# Designing a minibinder for a ubiquinone/menaquinone biosynthesis methylase

The target is an alphaproteobacterial methylase involved in ubiquinone/menaquinone biosynthesis.

Target sequence: MTGLDIAPTFIRYARETEAADPLGIIYVLGDGQGIDFPDESFDFVTAFMSMMDMADQRGVLKGIYRVLKPGGFLQFSILHPCFVPPTRKNIRDETGEAVAVQVADYFDETDGRIERWLFSDIPAEERAKLTPFEVPRFHRTLTTWVSMIVGAGLVIEAFGEPMASEKVARAEPVVADTRVAPTFLHIRAVKP

Starting binder: MDFYFSSKILLEMERILIRFILKNGKLDWDFFQFLNLKAYIKNAKEGGFSKESSLFFFYNKDKR

A model of the two together, with the target as the first chain:
């Protein structure tokens, strides 16, 4: 198994974690927008909450198609484009429980604003004193995501919209809003 | 805002997923989705730090 990431500090941390608890993972410093692996060399690829933060999502998807074996697949998660567009707000009742989701600016396909990078090496207590910061985001509509995936030569096999069970939502109220509208979109796409 | 996960949380979830794959010999669709909810809970409790990473994992059965 090979992990790929562009950040040197993260790769160092990931390699230290592997050394302390070996799973057999090789971490490679590299850009997912320019994947440097041989054609048709992998059975599948995963990307967990990563592609929505990248400027060249089309290039990533084409690179993944190239390195997948025929019959191989990509399975990834992103912020749900339909329910987490650039403007999103939970509507809460008097008890603080989320009862609806308000969305706007869905058609604003942002080019990624890098506004602040304040959380690296910040202790949790100091972070609690700061205004939440934004990370770069390249919001795309569901139509654009489907167009990019299909345009790369992949065939969409499944969508997933994870929802917390009632038991989990009761124990962990922070994820109860997933019972009102999905926050995340999972996609499985196959190289024919 | 609470939907962006720190790089540390992302790595933790991916390593849990990989342990599951190694034990069961496959990527489980429901377990992958469950980890997204687990990451959401953990991020809300611990707060985020640097989102400087864009992690991809590449799997080859023949090398395992």
């Amino acid at each position: 198994m090979t992990g790929l990431d562009i950040a040197p500090t993260f790769i160092r941390y990931a390699r230290e974690t592997e050394a302390a608890d070996p799973l057999g993972i090789i971490y490679v410093l590299g850009d997912g927008q320019g994947i440097d692996f041989p054609d048709e060399s992998f059975d599948f690829v995963t990307a967990f909450m990563s592609m929505m933060d990248m400027a060249d999502q089309r290039g990533v998807l084409k690179g993944i198609y190239r390195v997948l074996k025929p019959g191989g697949f990509l399975q990834f998660s992103i912020l749900h484009p339909c329910f987490v567009p650039p403007t999103r707000k939970n509507i809460r009742d008097e008890t603080g429980e989320a009862v609806a989701v308000q969305v706007a600016d869905y058609f604003d396909e942002t080019d990624g604003r890098i506004e602040r990078w304040l959380f690296s090496d910040i202790p949790a207590e100091e972070r609690a004193k700061l205004t939440p910061f934004e990370v770069p985001r390249f919001h795309r509509t569901l139509t654009t995501w489907v167009s990019m995936i299909v345009g790369a030569g992949l065939v969409i096999e499944a969508f997933g919209e994870p929802m917390a069970s009632e038991k989990v939502a009761r124990a962990e109220p922070v994820v109860a809003d997933t019972r009102v509208a999905p926050t995340f979109l999972h996609i499985r796409a196959v190289k024919p | 805002m609470d939907f962006y996960f720190s790089s540390k949380i992302l790595l933790e979830m991916e390593r849990i997923l990989i342990r599951f794959i190694l034990k069961n010999g496959k990527l489980d669709w429901d377990f992958f989705q469950f980890l997204n909810l687990k990451a959401y809970i953990k991020n809300a409790k611990e707060g985020g730090f640097s989102k400087e990473s864009s992690l991809f994992f590449f799997y080859n059965k023949d090398k395992r």

All structures and binding outcomes here are computed predictions, not measurements.

## The binder's strand and the loop before it

What do p.Gly47Ser, p.Glu52Ile, p.Leu55Ile and p.Phe57Asn do to the starting binder? They are predicted to weaken binding, so the start remains the running best. Asn57 keeps its backbone bond to target Thr46 but loses the ring's packing against Gly3, Ile25 and Tyr27. Ile55 holds its backbone bonds, while Ser47 and Ile52 reach target Asp121 and Val135, respectively. Lost hydrophobic packing may outweigh these additions.

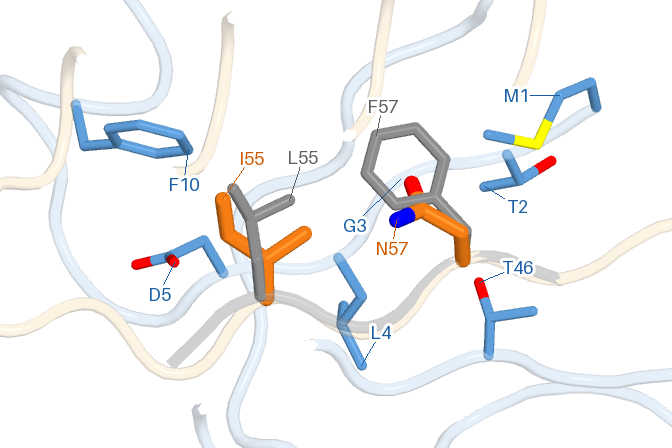
Substitutions p.Leu55Ile and p.Phe57Asn near target Gly3, Phe10 and Thr46, with old side chains gray, new ones orange and target residues blue. Here and below, any dashes link polar atoms that lie close in one sampled model; the discussion ignores those that don't recur across predictions.

How does the binder fare with p.Lys45Tyr and p.Leu55Val? This mutant is a poorer predicted binder and is set aside. In the second helix, Tyr45 trades a salt bridge to target Glu172 for a hydrogen bond and packing. Val55 still meets target Phe10. The missing charge or the shorter, branched loop residue could be responsible.

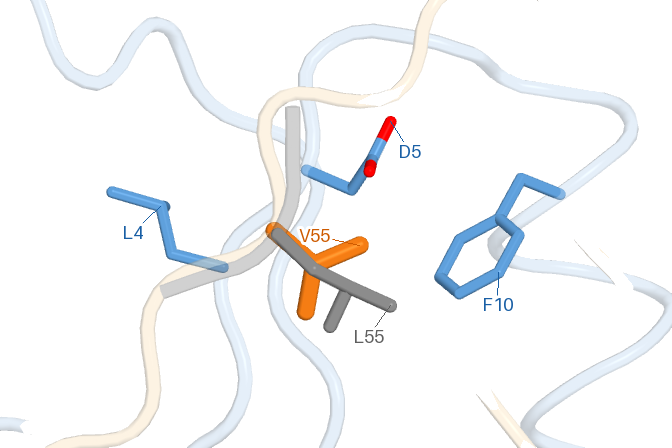
Substitution p.Leu55Val beside target Leu4, Asp5 and Phe10.

What about p.Lys8Arg, p.Arg15Tyr, p.Ser50Glu and p.Phe58Tyr? Predicted binding weakens, and the start stays. In the first helix, Tyr15 gives up the salt bridge to target Glu18, and Arg8 only grazes target Tyr13. Glu50 makes little contact. Tyr58 hydrogen-bonds to the target's Gly32 backbone but loses Ile35, suggesting that a hydroxyl fits awkwardly in this greasy pocket.

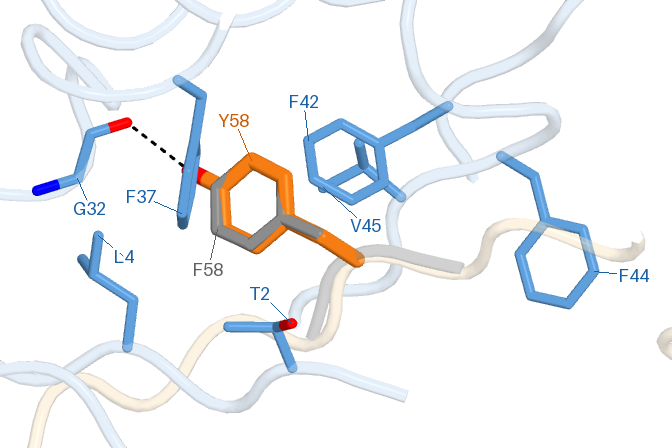
Substitution p.Phe58Tyr among target Gly32, Phe37, Phe42 and Val45.

What happens when the strand takes p.Phe56Ile and p.Phe57Met? The pair is predicted to strengthen binding and becomes the running best. Both residues keep their backbone bonds, to target Leu4 and Thr46 respectively. Ile56 retains only target Met54 from a broad hydrophobic cluster, and Met57 lies against Thr2 and Gly3. Reduced packing does not explain a gain, though smaller side chains might let the strand settle more comfortably.

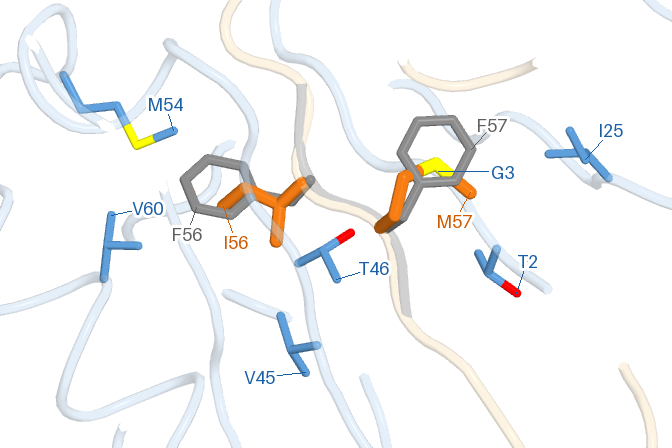
Substitutions p.Phe56Ile and p.Phe57Met near target Thr2, Gly3, Thr46 and Met54.

## The helix edges and the strand's pocket

Where do p.Arg19Lys, p.Gln33Glu, p.Phe49Asn and p.Asn60Asp lead? They give a better predicted binder, and all four join the running best. Lys19 preserves the salt bridge to target Asp21. Asp60 forms one with target Lys69, despite sitting near the like-charged Asp43. Glu33 loses a hydrogen bond to the target's Glu161 backbone, and Asn49 replaces a greasy loop residue with no steady partner. The new charge pair may help, but its effect is not isolated.

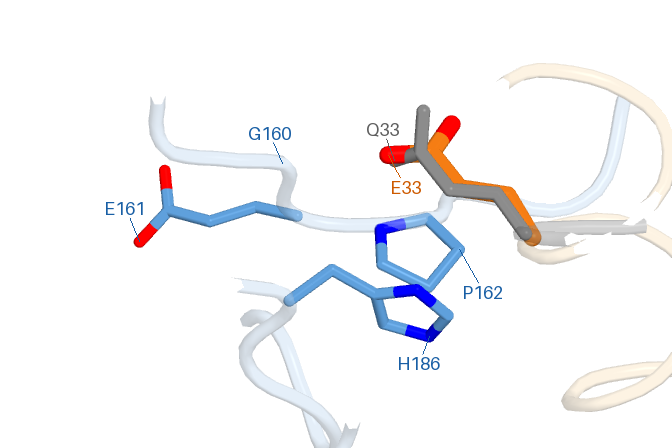
Substitution p.Gln33Glu beside target Glu161, Pro162 and His186.

What follows from p.Lys51Arg, p.Ile56Lys, p.Met57Leu and p.Phe58Gly? Predicted binding weakens sharply, and the mutant is dropped. The binder shifts, positions 56 to 58 lose all steady contact, and Arg51 lands near the like-charged target Arg88. Removing the ring from its pocket while putting a charge at a hydrophobic position probably dislodges the strand.

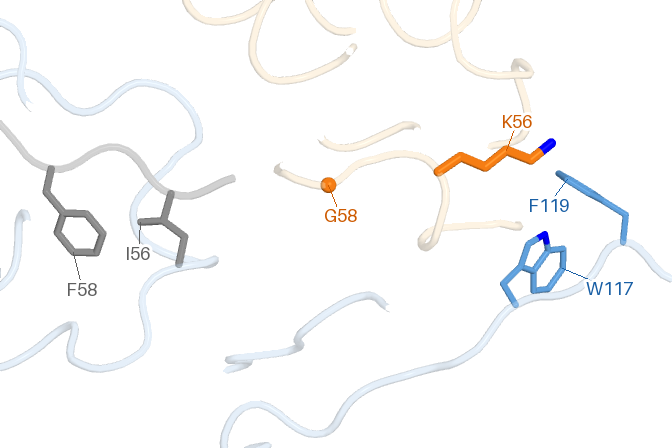
Substitutions p.Phe58Gly and p.Ile56Lys with target Trp117 and Phe119, the old binder laid onto the new pose.

How do p.Leu22Arg and p.Phe58Leu compare? Predicted binding is about the same, so the running best stands. Leu58 loses target Leu4, Ile35 and Val67 but keeps Phe37, Phe42, Val45 and its backbone bond to Thr2. That partial filling apparently suffices. In the first helix, Arg22 swaps packing against target Leu23 for a hydrogen bond to its backbone.

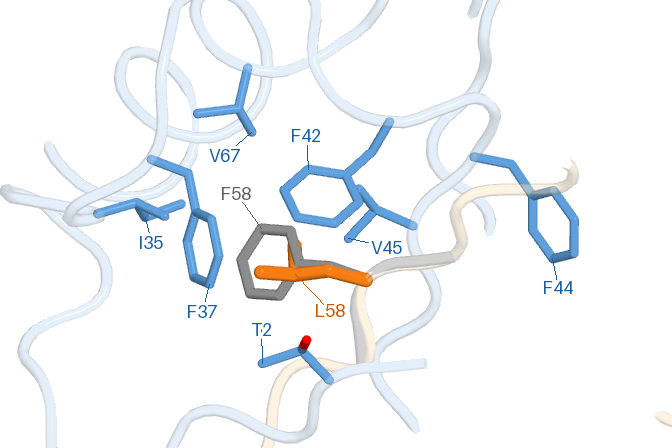
Substitution p.Phe58Leu among target Ile35, Phe37, Phe42, Val45 and Val67.

And p.Phe3Met, p.Asn36Phe, p.Phe58His and p.Asp60His? The result is a far poorer predicted binder, which is discarded. His58 leaves the pocket and takes over Met57's bond to target Thr46, while His60 assumes Tyr59's former contacts. The strand seems to slip out of register, perhaps because histidine is too polar for the pocket. Phe36 also loses the hydrogen bond to target His186, and Met3 exchanges target Leu79 for Trp117.

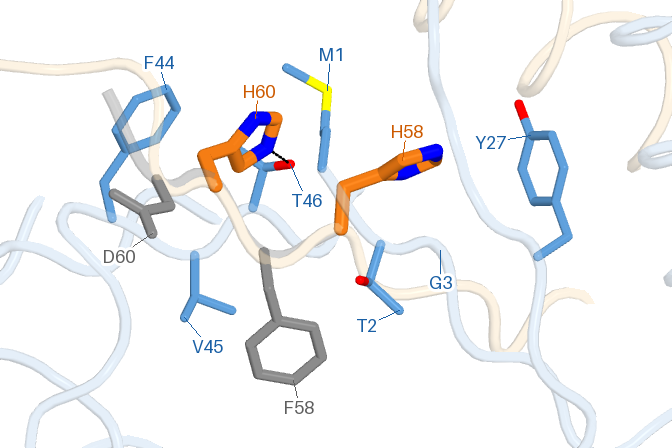
Substitutions p.Phe58His and p.Asp60His near target Gly3, Phe44, Val45 and Thr46.

## The long loop and the first helix

What do p.Lys51Arg and p.Ser54Gln bring to the loop? They leave predicted binding essentially unchanged and are not kept. Arg51 forms a salt bridge with target Asp53, and Gln54 bonds to that residue's backbone while holding on to Asp5. Such polar contacts may earn little because they compete with water.

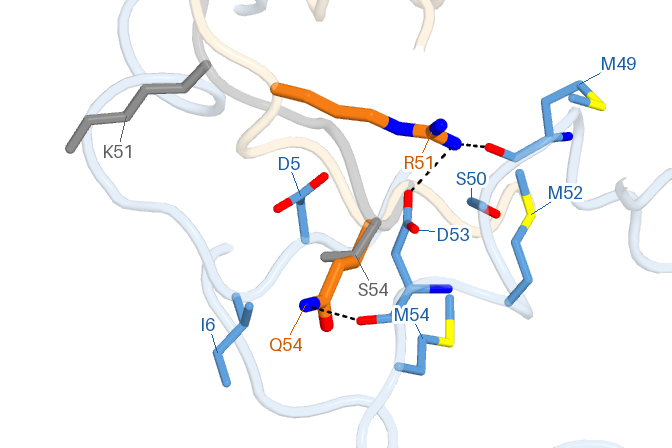
Substitutions p.Ser54Gln and p.Lys51Arg near target Asp5, Asp53 and Met54.

What is the effect of p.Met1Phe, p.Glu14Lys, p.Tyr40Ile and p.Leu55Val? They are predicted to weaken binding greatly, so none is retained. Ile40 cannot make tyrosine's hydrogen bonds to target Asp177 and the Val174 backbone. Val55 loses target Gly3, Tyr27 and its backbone bond to Asp5. Lys14 reverses a charge but still touches target Phe48, and Phe1 hardly engages. The losses at 40 and 55 are plausible causes.

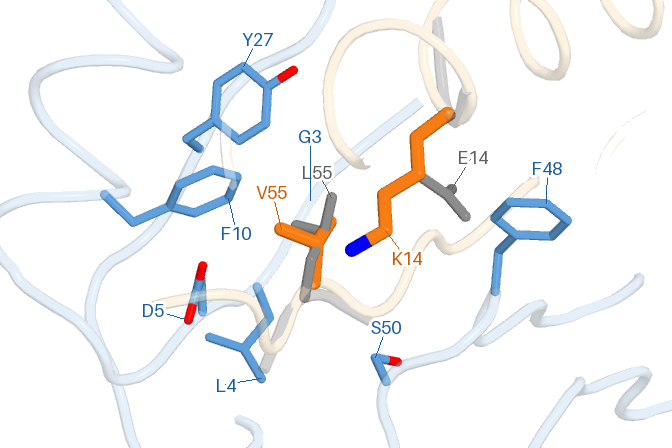
Substitutions p.Leu55Val and p.Glu14Lys with target Asp5, Phe10, Tyr27 and Phe48.

How do the helices take p.Ile21Asp and p.Leu35Met? Predicted binding falls steeply, and the running best holds. Met35 touches target Phe48 just as leucine does, but Asp21 all but loses target Phe44. Placing a carboxylate against that aromatic surface looks like the more costly change.

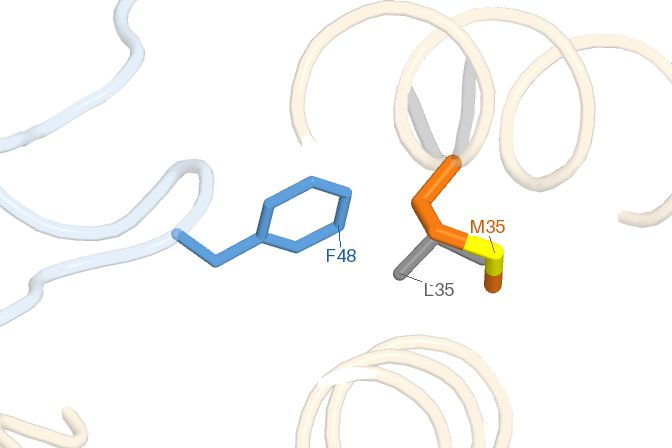
Substitution p.Leu35Met beside target Phe48.

What comes of p.Ser7Ala and p.Leu22Lys? This is a comparable predicted binder and is not adopted. Ala7 sits against target Phe10 as serine does. Lys22, like arginine earlier, touches target Met1 and bonds to the Leu23 backbone. A long side chain can apparently offer its carbon stem here while keeping its charge out of the way.

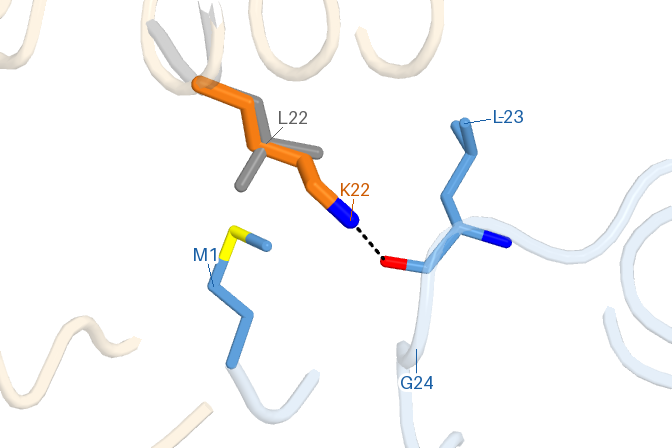
Substitution p.Leu22Lys near target Met1, Leu23 and Gly24.

## The second helix and neighboring contacts

Where do p.Phe32Tyr, p.Asn36Leu, p.Leu37Gln and p.Ser50Thr leave the design? Predicted binding barely moves, and the running best is unchanged. Tyr32 adds hydrogen bonds to target Ser77 and the Ala47 backbone. Leu36 loses its bond to target His186 but stays against Phe48, Met49 and Phe184. Gln37 gives up target Pro162 and Thr178, and Thr50 has no steady partner. Gains and losses may cancel.

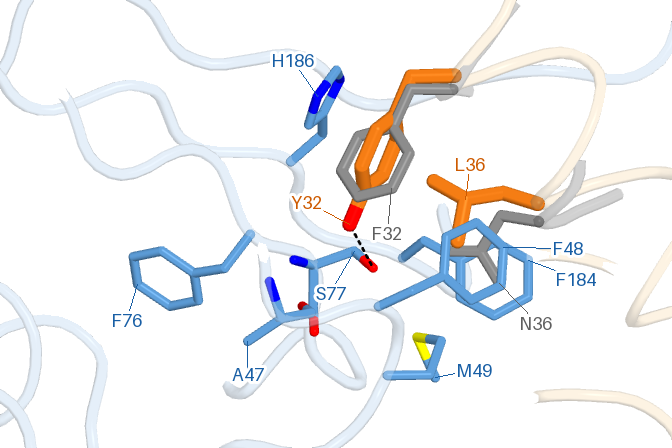
Substitutions p.Phe32Tyr and p.Asn36Leu among target Phe48, Ser77, Phe184 and His186.

What about p.Ile18Val, p.Ile41Val, p.Ile56Asp and p.Phe58Ile? This mutant is a much poorer predicted binder and is dropped. The valines keep most of their helix contacts, but Asp56 and Ile58 both let go of the target, as do binder Ser53 and Ser54. Since leucine is tolerated at 58, the charge at 56 is a likely culprit, though isoleucine's different shape may also matter.

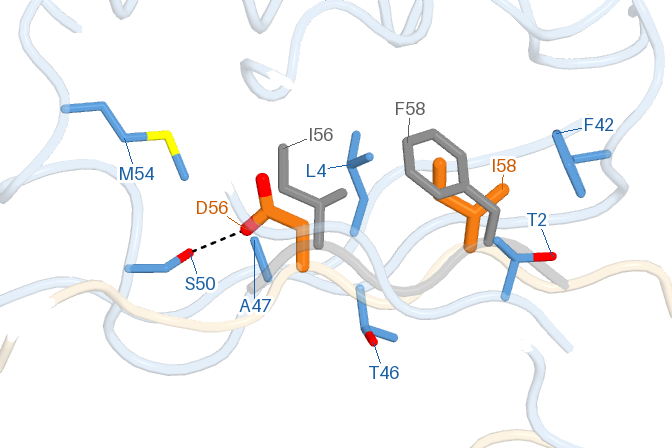
Substitutions p.Phe58Ile and p.Ile56Asp near target Thr2, Leu4, Phe42 and Met54.

How do p.Phe32Val and p.Glu52Gln perform? Predicted binding stays roughly level, so neither is carried forward. Val32 keeps target Phe48 but loses Gln75, Phe76 and His186, while Gln52 settles against target Asp53 and Val135. The ring at 32 seems dispensable, unless the loop contacts compensate.

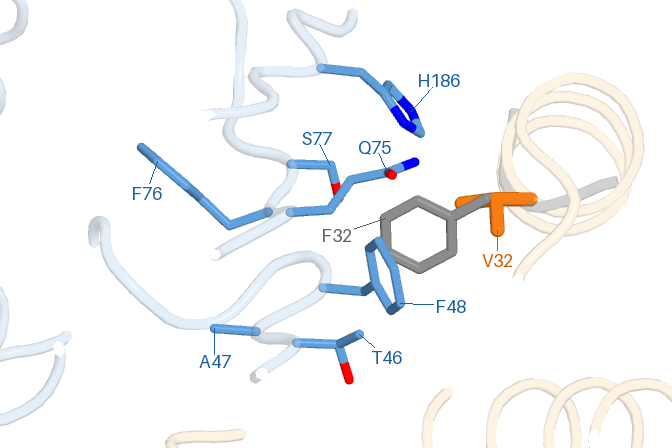
Substitution p.Phe32Val near target Phe48, Gln75, Phe76 and His186.

What do p.Glu33Gln and p.Gly47Asn do? Together they are predicted to weaken binding and are set aside. Gln33 recovers its contact with target Gly160 and its bond to the Glu161 backbone, while Asn47 only brushes target Phe119. These contacts do not explain the decline. The charge at 33 may be useful, or the loop may need glycine's flexibility.

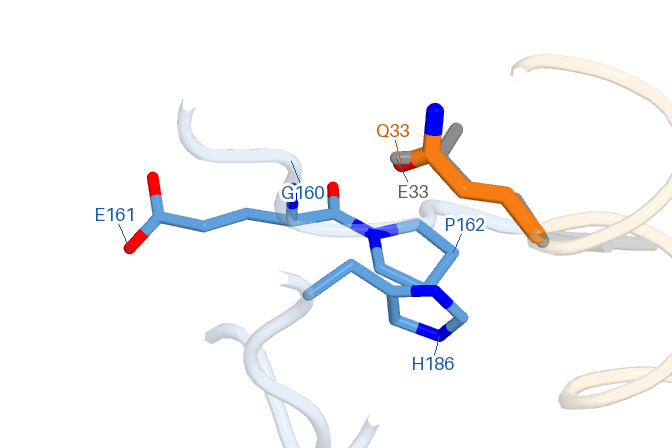
Substitution p.Glu33Gln beside target Gly160, Glu161, Pro162 and His186.

And p.Ile21Trp with p.Asn36Thr? The outcome is a poorer predicted binder, leaving the running best in place. Trp21 keeps target Phe44 and adds Met1. Thr36 still hydrogen-bonds to target His186 but loses Met49. Tryptophan may be too bulky here, or threonine, with its branch next to the backbone, may suit the helix poorly.

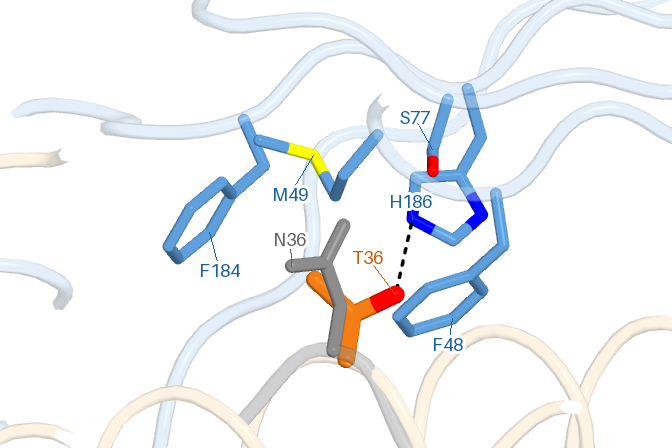
Substitution p.Asn36Thr among target Phe48, Met49, Phe184 and His186.

## What the target wants

The best design overall carries p.Arg19Lys, p.Gln33Glu, p.Phe49Asn, p.Phe56Ile, p.Phe57Met and p.Asn60Asp. It is a better predicted binder than the start, with a confidently modelled interface.

Final binder: MDFYFSSKILLEMERILIKFILKNGKLDWDFFEFLNLKAYIKNAKEGGNSKESSLIMFYDKDKR

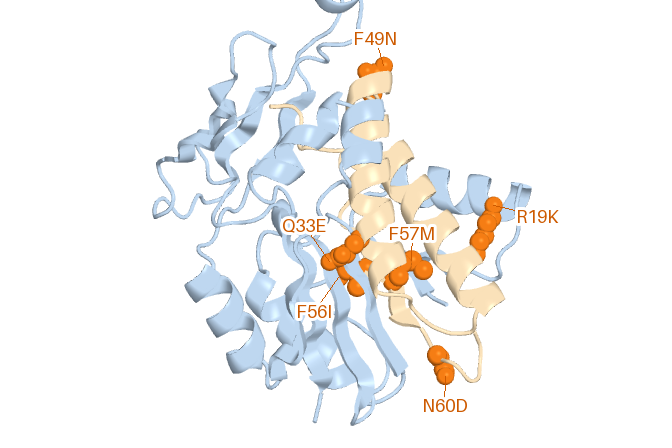
The final complex, with the target pale blue, the binder pale orange and side chains that differ from the start as orange spheres.

The predictions favor a binder strand at 56 to 59 whose backbone pairs with the target on both sides, at Thr2 and Leu4 and at Asp43, Phe44 and Thr46. Moderate hydrophobic side chains suit 56 and 57. Phenylalanine, or possibly leucine, suits 58, where it meets target Phe37, Phe42 and Val45.

Around the strand, the favored binder keeps Leu55 against target Phe10, Ile21 against Phe44, Asn36 beside His186 and Tyr40 bonded to Asp177. Its salt bridges link Arg15 to target Glu18, Lys19 to Asp21, Lys45 to Glu172 and Asp60 to Lys69. Binder positions 7, 22, 32 and 54 appear more forgiving.

Because every mutant combines substitutions, the warnings are inferences. The predictions disfavor charges at binder positions 21 and 56, glycine or polar rings at 58, valine or isoleucine at 55, and replacing Gly47. Above all, they favor keeping the strand seated and its pocket filled over collecting extra contacts at the edges.